# Mutating a nanobody against a CASTOR ACT domain protein

The starting design was a nanobody modelled against a CASTOR ACT domain-containing protein from Sutterellaceae. Every structure and binding outcome here was computed rather than measured.

Target sequence: MTNALKIETFPYYFAIAKIRNPASINWKSPFVFVGKTDDELSLVALESEGPSDAYPVDRGYRMMRVAGTLDMSLTGILARISKVLADEEIPIFAVSTYNTDYILVKSHTFRNAIQALSRAGYLVSNEIS

Starting nanobody: QVQLAETGGGLVQPGGARTLSCAASESSFRFFEMGWYRQAPGKPRELVAEITINGGTYYGDSLKGRFTISRDNAANTVNLQMNNLAPEDTALYYCNAYGFGESRSEDYWGQGTQVTVSS

This is the structural model for those sequences.
Amino acid sequence: MTNALKIETFPYYFAIAKIRNPASINWKSPFVFVGKTDDELSLVALESEGPSDAYPVDRGYRMMRVAGTLDMSLTGILARISKVLADEEIPIFAVSTYNTDYILVKSHTFRNAIQALSRAGYLVSNEIS
Amino acid sequence: QVQLAETGGGLVQPGGARTLSCAASESSFRFFEMGWYRQAPGKPRELVAEITINGGTYYGDSLKGRFTISRDNAANTVNLQMNNLAPEDTALYYCNAYGFGESRSEDYWGQGTQVTVSS
């Protein structure tokens, strides 16, 4: 277990939504993920900060993050985490950023996810700040 | 080792209100995510409400805004205010404490308190 990969969790609830007006996004939030494609404007945000024009909205997510900044030459980190969760039949919503990977799961699967990741050797912690 | 003790159950008339309370024996209570679950006979246990270490709340879909969870870290208690109770709310209500860190997690349950809503 020495030097095991760390996974951070946060004591917040998140929502995943489609939105129509990008001006309603709260860019001062510590967590804003936006996917703009030819088909949609998608937002992942704190459930308490969801814009009123969002439709549809999928609420009740918990978020995990691979701690630190991942070396671009590393392979399979998200794939291995996703496999652990898939073997427990836990649906995920994954977002990769420049620094690292984020994984969202429904709140009712969160404890099973923590247990599965811990059994697989990940160090999982609850972050406040 | 955390011990959880639920109080506040009993018989309630339809449309009535009741507050459940859960007292925890552990001074590290503030580091536990707390929750209320319920189980009616012949049904699986279901989430009623949960509250995170920083006070974020989430409610089961079937509650229609009738229930409110709160915590008092100084008193080591978590409460569930239940309003407009109906016969479908009849169940054994369990307090839960969930803590995790590094490579371990802790999951504690109370013995449960019965809420019965008469017709």

Numbering runs sequentially along each chain. The nanobody's CDR2 loop lay against target Pro11, Tyr12 and Tyr13, while CDR3 set Phe100 among target Phe110, Ile114 and Val124. Binder Glu33 and Asp107 formed salt bridges with target Arg62 and Arg111, respectively.

## 1. Ile53 to Val, Tyr58 to Arg, Glu102 to Arg

Ile53 touched target Pro11 and Ile128, Tyr58 lay against target Tyr13, Gly60 and Ser107, and Glu102 shared a backbone hydrogen bond with target Val124. The predicted effect on binding was strongly unfavorable.

Val53 kept its contacts and Arg58 gained a salt bridge with target Glu47, but Arg102 lost the backbone bond. Reversing that residue's charge may have hurt, though no mutation was isolated.

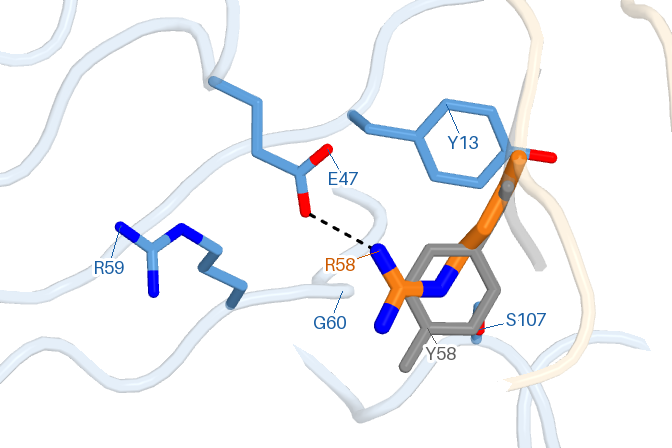
Tyr58 to Arg near target Tyr13 and Glu47, with the old side chain gray, the new one orange and target residues blue. Each close-up shows one of several predicted models, with close polar atoms joined by dashes; only those that persist from model to model count as bonds in the text.

## 2. Glu33 to Asp, Phe100 to Tyr, Gly101 to Arg

Glu33 bonded to target Arg62 and Asn126, Phe100 occupied the hydrophobic patch, and Gly101 grazed target Val124. These mutations were predicted to weaken binding.

Asp33 kept only its salt bridge, Tyr100 hydrogen-bonded to target Thr9 but left Val124, and Arg101 found no lasting partner. The new polar bond perhaps failed to repay the losses.

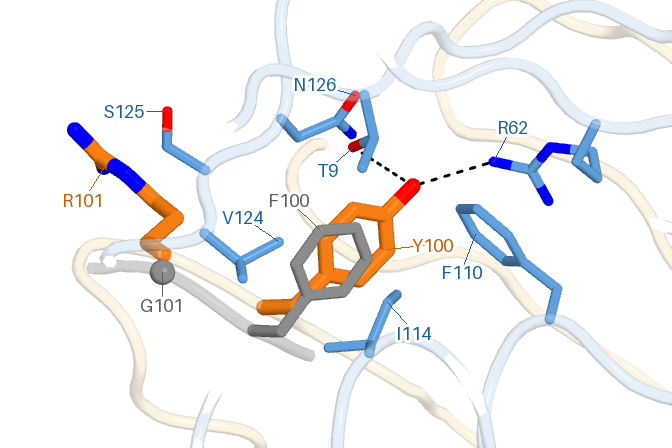
Phe100 to Tyr and Gly101 to Arg, with target Thr9, Phe110 and Val124.

## 3. Phe100 to Ile, Arg104 to Lys

Phe100 touched target Thr9 as well as the hydrophobic patch, while Arg104 had no consistent contact. With these mutations, predicted affinity increased, and the mutant became the running best.

Ile100 held the patch without Thr9, Lys104 stayed free, and Glu33 lost its bond to target Asn126. A compact aliphatic side chain may suit the patch better than a ring, although either mutation could have contributed.

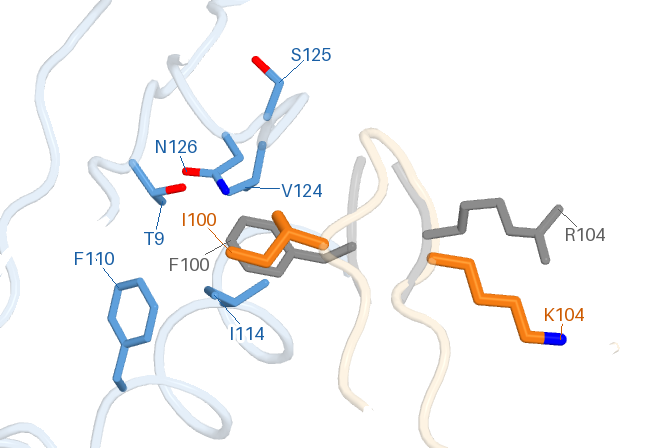
Phe100 to Ile and Arg104 to Lys, with target Phe110, Ile114 and Val124.

## 4. Asn54 to Lys, Tyr58 to Leu, Ser103 to His

Asn54 touched target Pro11 and hydrogen-bonded to Tyr12, Tyr58 still spanned target Tyr13, Gly60 and Ser107, and Ser103 brushed target Ser118. With all three mutations applied, modelled binding strengthened, giving a new running best.

Lys54 traded the hydrogen bond for packing against target Ile128, Leu58 touched only target Tyr13, and His103 skimmed target Ser118 and Leu123. Lysine's long carbon chain may have helped, but the contacts singled out no cause.

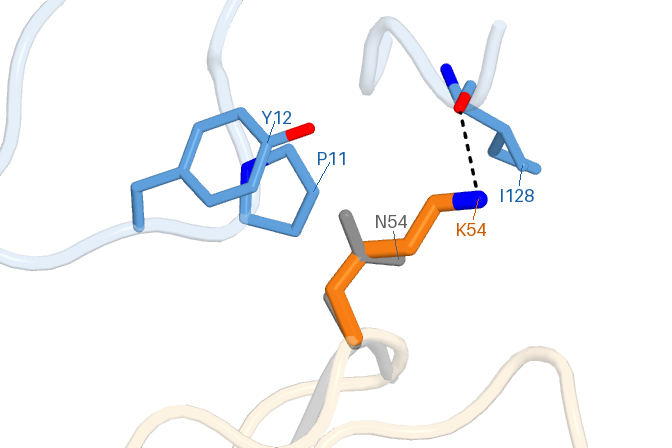
Asn54 to Lys beside target Pro11, Tyr12 and Ile128.

## 5. Gly56 to Ala

Gly56 made only glancing contact with target Tyr13. The computed verdict was that alanine strengthened binding, and it was carried forward.

Ala56 rested against that tyrosine. Its methyl group probably supplied nonpolar contact that glycine could not, and it may also have steadied the loop.

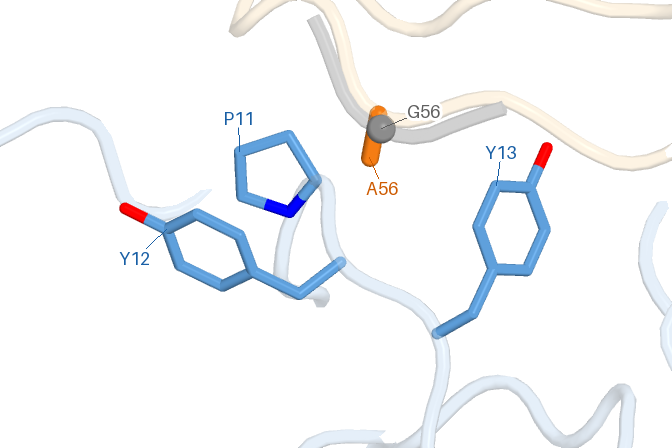
Gly56 to Ala beside target Pro11, Tyr12 and Tyr13.

## 6. Tyr98 to Trp, Ser105 to Val

Tyr98 lay against target Arg111 and Ile114, and Ser105 just reached the latter. The pair left the nanobody about as good a binder in prediction, and neither was kept.

Trp98 added target Phe110, and Val105 engaged target Ile114 and Gln115. However, Ile100 lost Phe110 and Glu102 lost its backbone bond, so gains and losses may have cancelled.

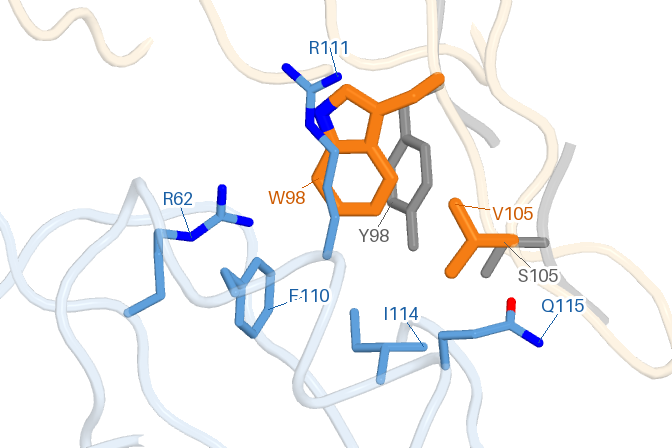
Tyr98 to Trp and Ser105 to Val, with target Phe110, Arg111, Ile114 and Gln115.

## 7. Thr52 to Ile, Ala56 to Trp, Leu58 to Met

All three original residues touched target Tyr13, and Thr52 also hydrogen-bonded to the backbone of target Pro11. The computed effect was very unfavorable.

Trp56 reached target Leu46, Glu47 and Ser48, and Met58 added target Gly60 and Ser107. Yet Ile52 lacked the hydroxyl for the Pro11 bond, and binder Glu50, Ile53 and Lys54 each lost a contact. The extra bulk plausibly unseated CDR2.

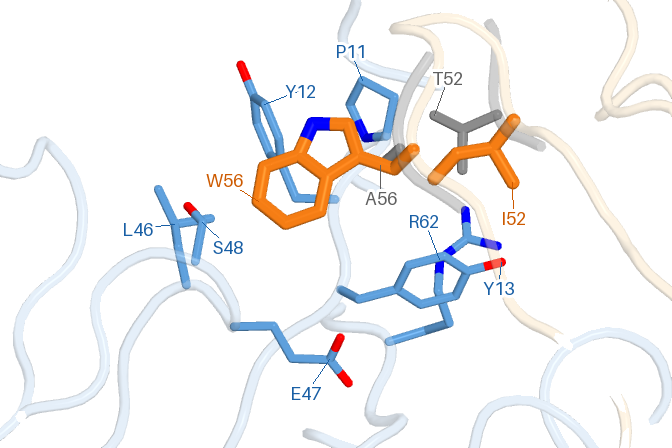
Ala56 to Trp and Thr52 to Ile, with target Pro11, Tyr13 and Glu47.

## 8. Glu50 to Asp, Ile100 to Trp, Ser105 to Gly

Glu50 hydrogen-bonded to target Tyr13 and Ser107, Ile100 sat in the hydrophobic patch, and Ser105 grazed target Ile114. This combination was predicted to weaken binding sharply.

Asp50 lost both bonds, probably for lack of reach, and Gly105 had no stable contact. Trp100 spread farther across the patch and may have shifted CDR3, where Lys104 replaced Glu102 in bonding to target Val124.

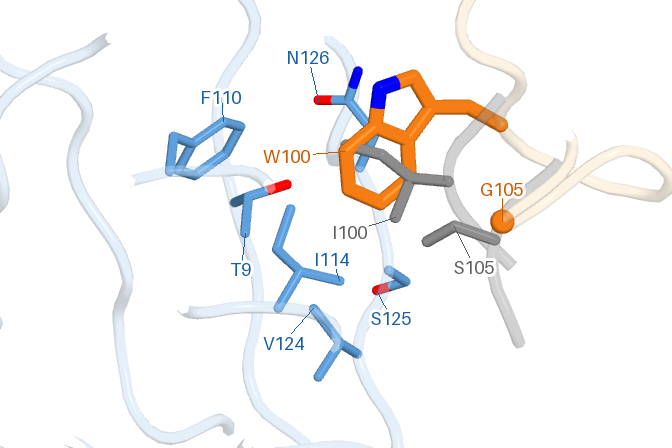
Ile100 to Trp and Ser105 to Gly, with target Phe110, Ile114 and Val124.

## 9. Glu50 to Asp, Ile53 to Ala, Ser105 to Gly

In the running best, Glu50 held target Tyr13 and Ser107, Ile53 met target Pro11 and Ile128, and Ser105 brushed target Ile114. As a result of the mutations, expected affinity fell steeply.

The mutant could not be placed reliably, so its contacts were unknown. It shared Asp50 and Gly105 with the previous mutant, and Glu50's hydrogen bonds made that position the likelier cause.

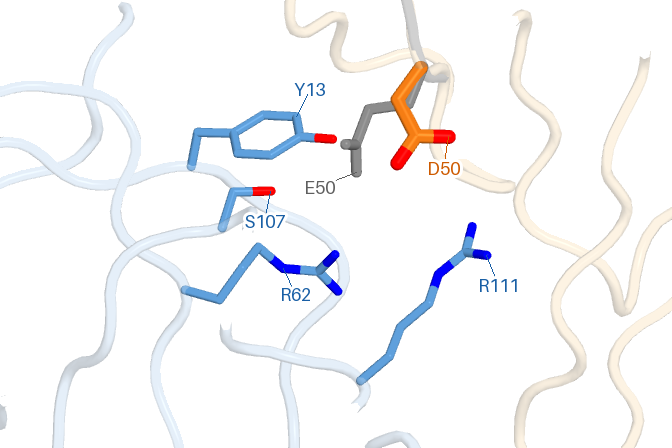
Glu50 to Asp, laid onto the earlier design's pose near target Tyr13 and Ser107.

## 10. Phe32 to Tyr

Phe32, in CDR1, had no persistent contact with the target. With tyrosine there, modelled binding stayed about the same, and the mutation was not kept.

Tyr32 found no partner either, so its hydroxyl probably lay too far away to matter.

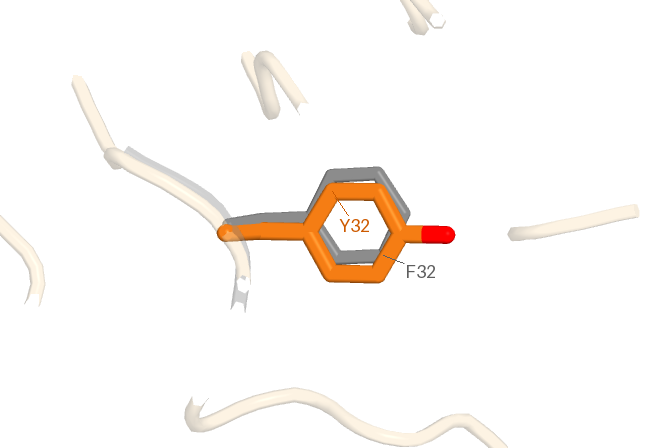
Phe32 to Tyr, with no target residue close enough to draw.

## 11. Leu58 to Val

Leu58 leaned on target Tyr13. The prediction was that valine weakened binding, so leucine stayed.

Val58 still touched Tyr13, while Glu50 exchanged its bond to target Ser107 for a salt bridge with target Arg111. The shorter side chain may have covered the tyrosine less well and let its neighbors shift.

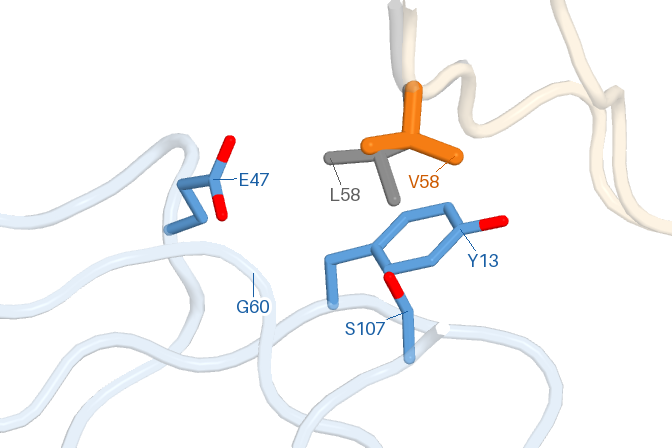
Leu58 to Val near target Tyr13, Gly60 and Ser107.

## 12. Thr52 to Tyr

Thr52 nestled against target Pro11 and Tyr13, bonding to the proline's backbone. Tyrosine left the nanobody a much weaker predicted binder.

No dependable binding arrangement emerged. Tyrosine carries its hydroxyl at the end of a large ring, so it probably could neither fit the space nor reproduce threonine's bond.

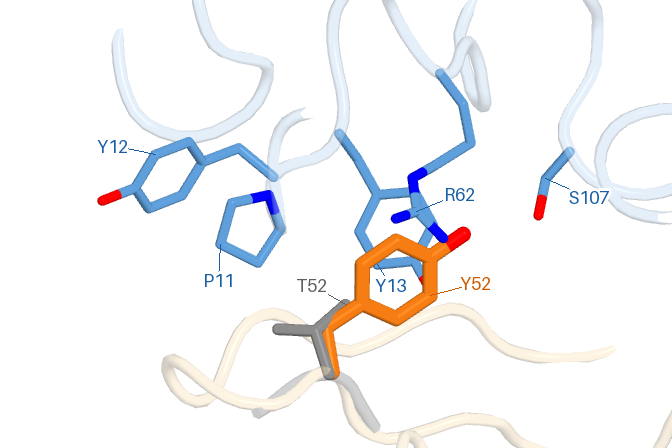
Thr52 to Tyr, laid onto the earlier design's pose near target Pro11 and Tyr13.

## 13. Ile53 to Val

Ile53 rested on target Pro11 and Ile128. The predicted effect of valine alone was essentially nil, and isoleucine stayed.

Val53 kept both contacts, suggesting that the missing methyl was dispensable and that the first mutant's decline came from one or both arginines.

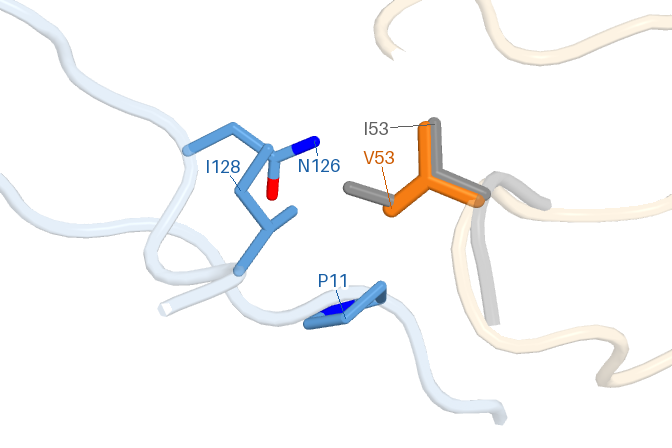
Ile53 to Val beside target Pro11 and Ile128.

## 14. Ala56 to Thr, Thr57 to Leu, Ser105 to Trp

Ala56 pressed on target Tyr13, which Thr57 only brushed, and Ser105 skimmed target Ile114. Together the mutations were computed to weaken binding greatly.

The complex could not be modelled with confidence. All three side chains grew, making crowding plausible, but there were no contacts to confirm it.

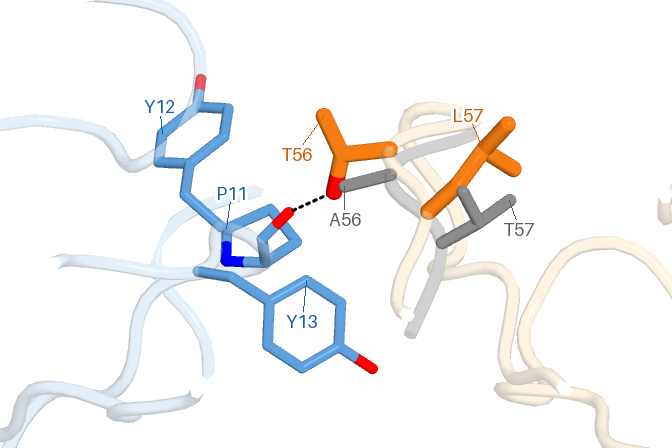
Ala56 to Thr and Thr57 to Leu, with target Pro11, Tyr12 and Tyr13.

## 15. Ile53 to Trp

Ile53 again started against target Pro11 and Ile128. After this mutation, predicted affinity roughly held, and the running best stood.

Trp53 kept both contacts and added target Asn126. Elsewhere, Glu102 gained target Ser125 and Tyr98 lost target Ile114. Position 53 was probably open enough to accept hydrophobic side chains of quite different sizes.

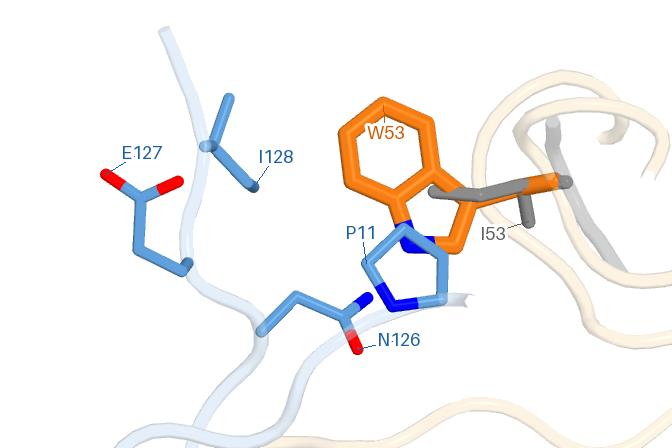
Ile53 to Trp beside target Pro11, Asn126 and Ile128.

## The best design and what the target wants

The fifth mutant was the best overall, with a confidently modelled interface and far better predicted binding than the start. It carried Asn54 to Lys, Gly56 to Ala, Tyr58 to Leu, Phe100 to Ile, Ser103 to His and Arg104 to Lys.

Final sequence: QVQLAETGGGLVQPGGARTLSCAASESSFRFFEMGWYRQAPGKPRELVAEITIKGATLYGDSLKGRFTISRDNAANTVNLQMNNLAPEDTALYYCNAYGIGEHKSEDYWGQGTQVTVSS

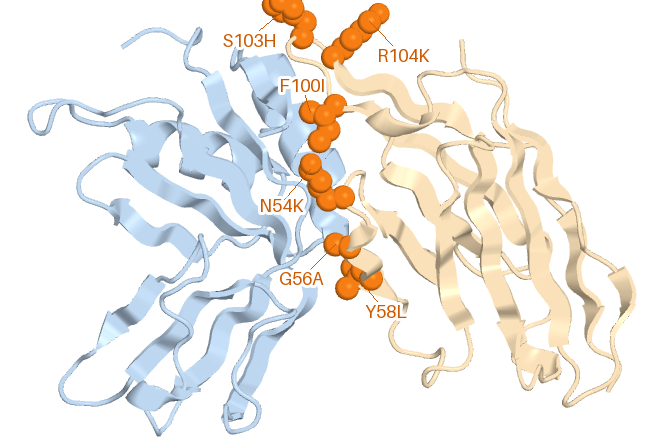
The final complex, with the target pale blue, the binder pale orange and side chains that differ from the start as orange spheres.

The predictions favor a close CDR2 fit around target Pro11 and Tyr13. That means glutamate's reach at binder position 50, threonine's compact hydroxyl at 52, alanine at 56 and leucine at 58. Lys54 packs alongside, and position 53 accepts valine, isoleucine or tryptophan.

In CDR3, they favor a compact hydrophobic residue at 100 against target Phe110, Ile114 and Val124, with an aromatic ring at 98. The favored design also pairs binder Glu33, Glu102 and Asp107 with target Arg62, Lys6 and Arg111, respectively, and keeps hydrogen bonds from Asn96 to target Arg111 and from Glu102's backbone to target Val124.

The predictions argue most directly against a large ring at 52 and valine at 58. Combined mutants also cast doubt on shortening Glu50, going beyond alanine's size at 56, and placing tryptophan at 100 or arginine at 102. Extra contacts brought no predicted benefit when they came from bulky residues that disturbed the existing fit.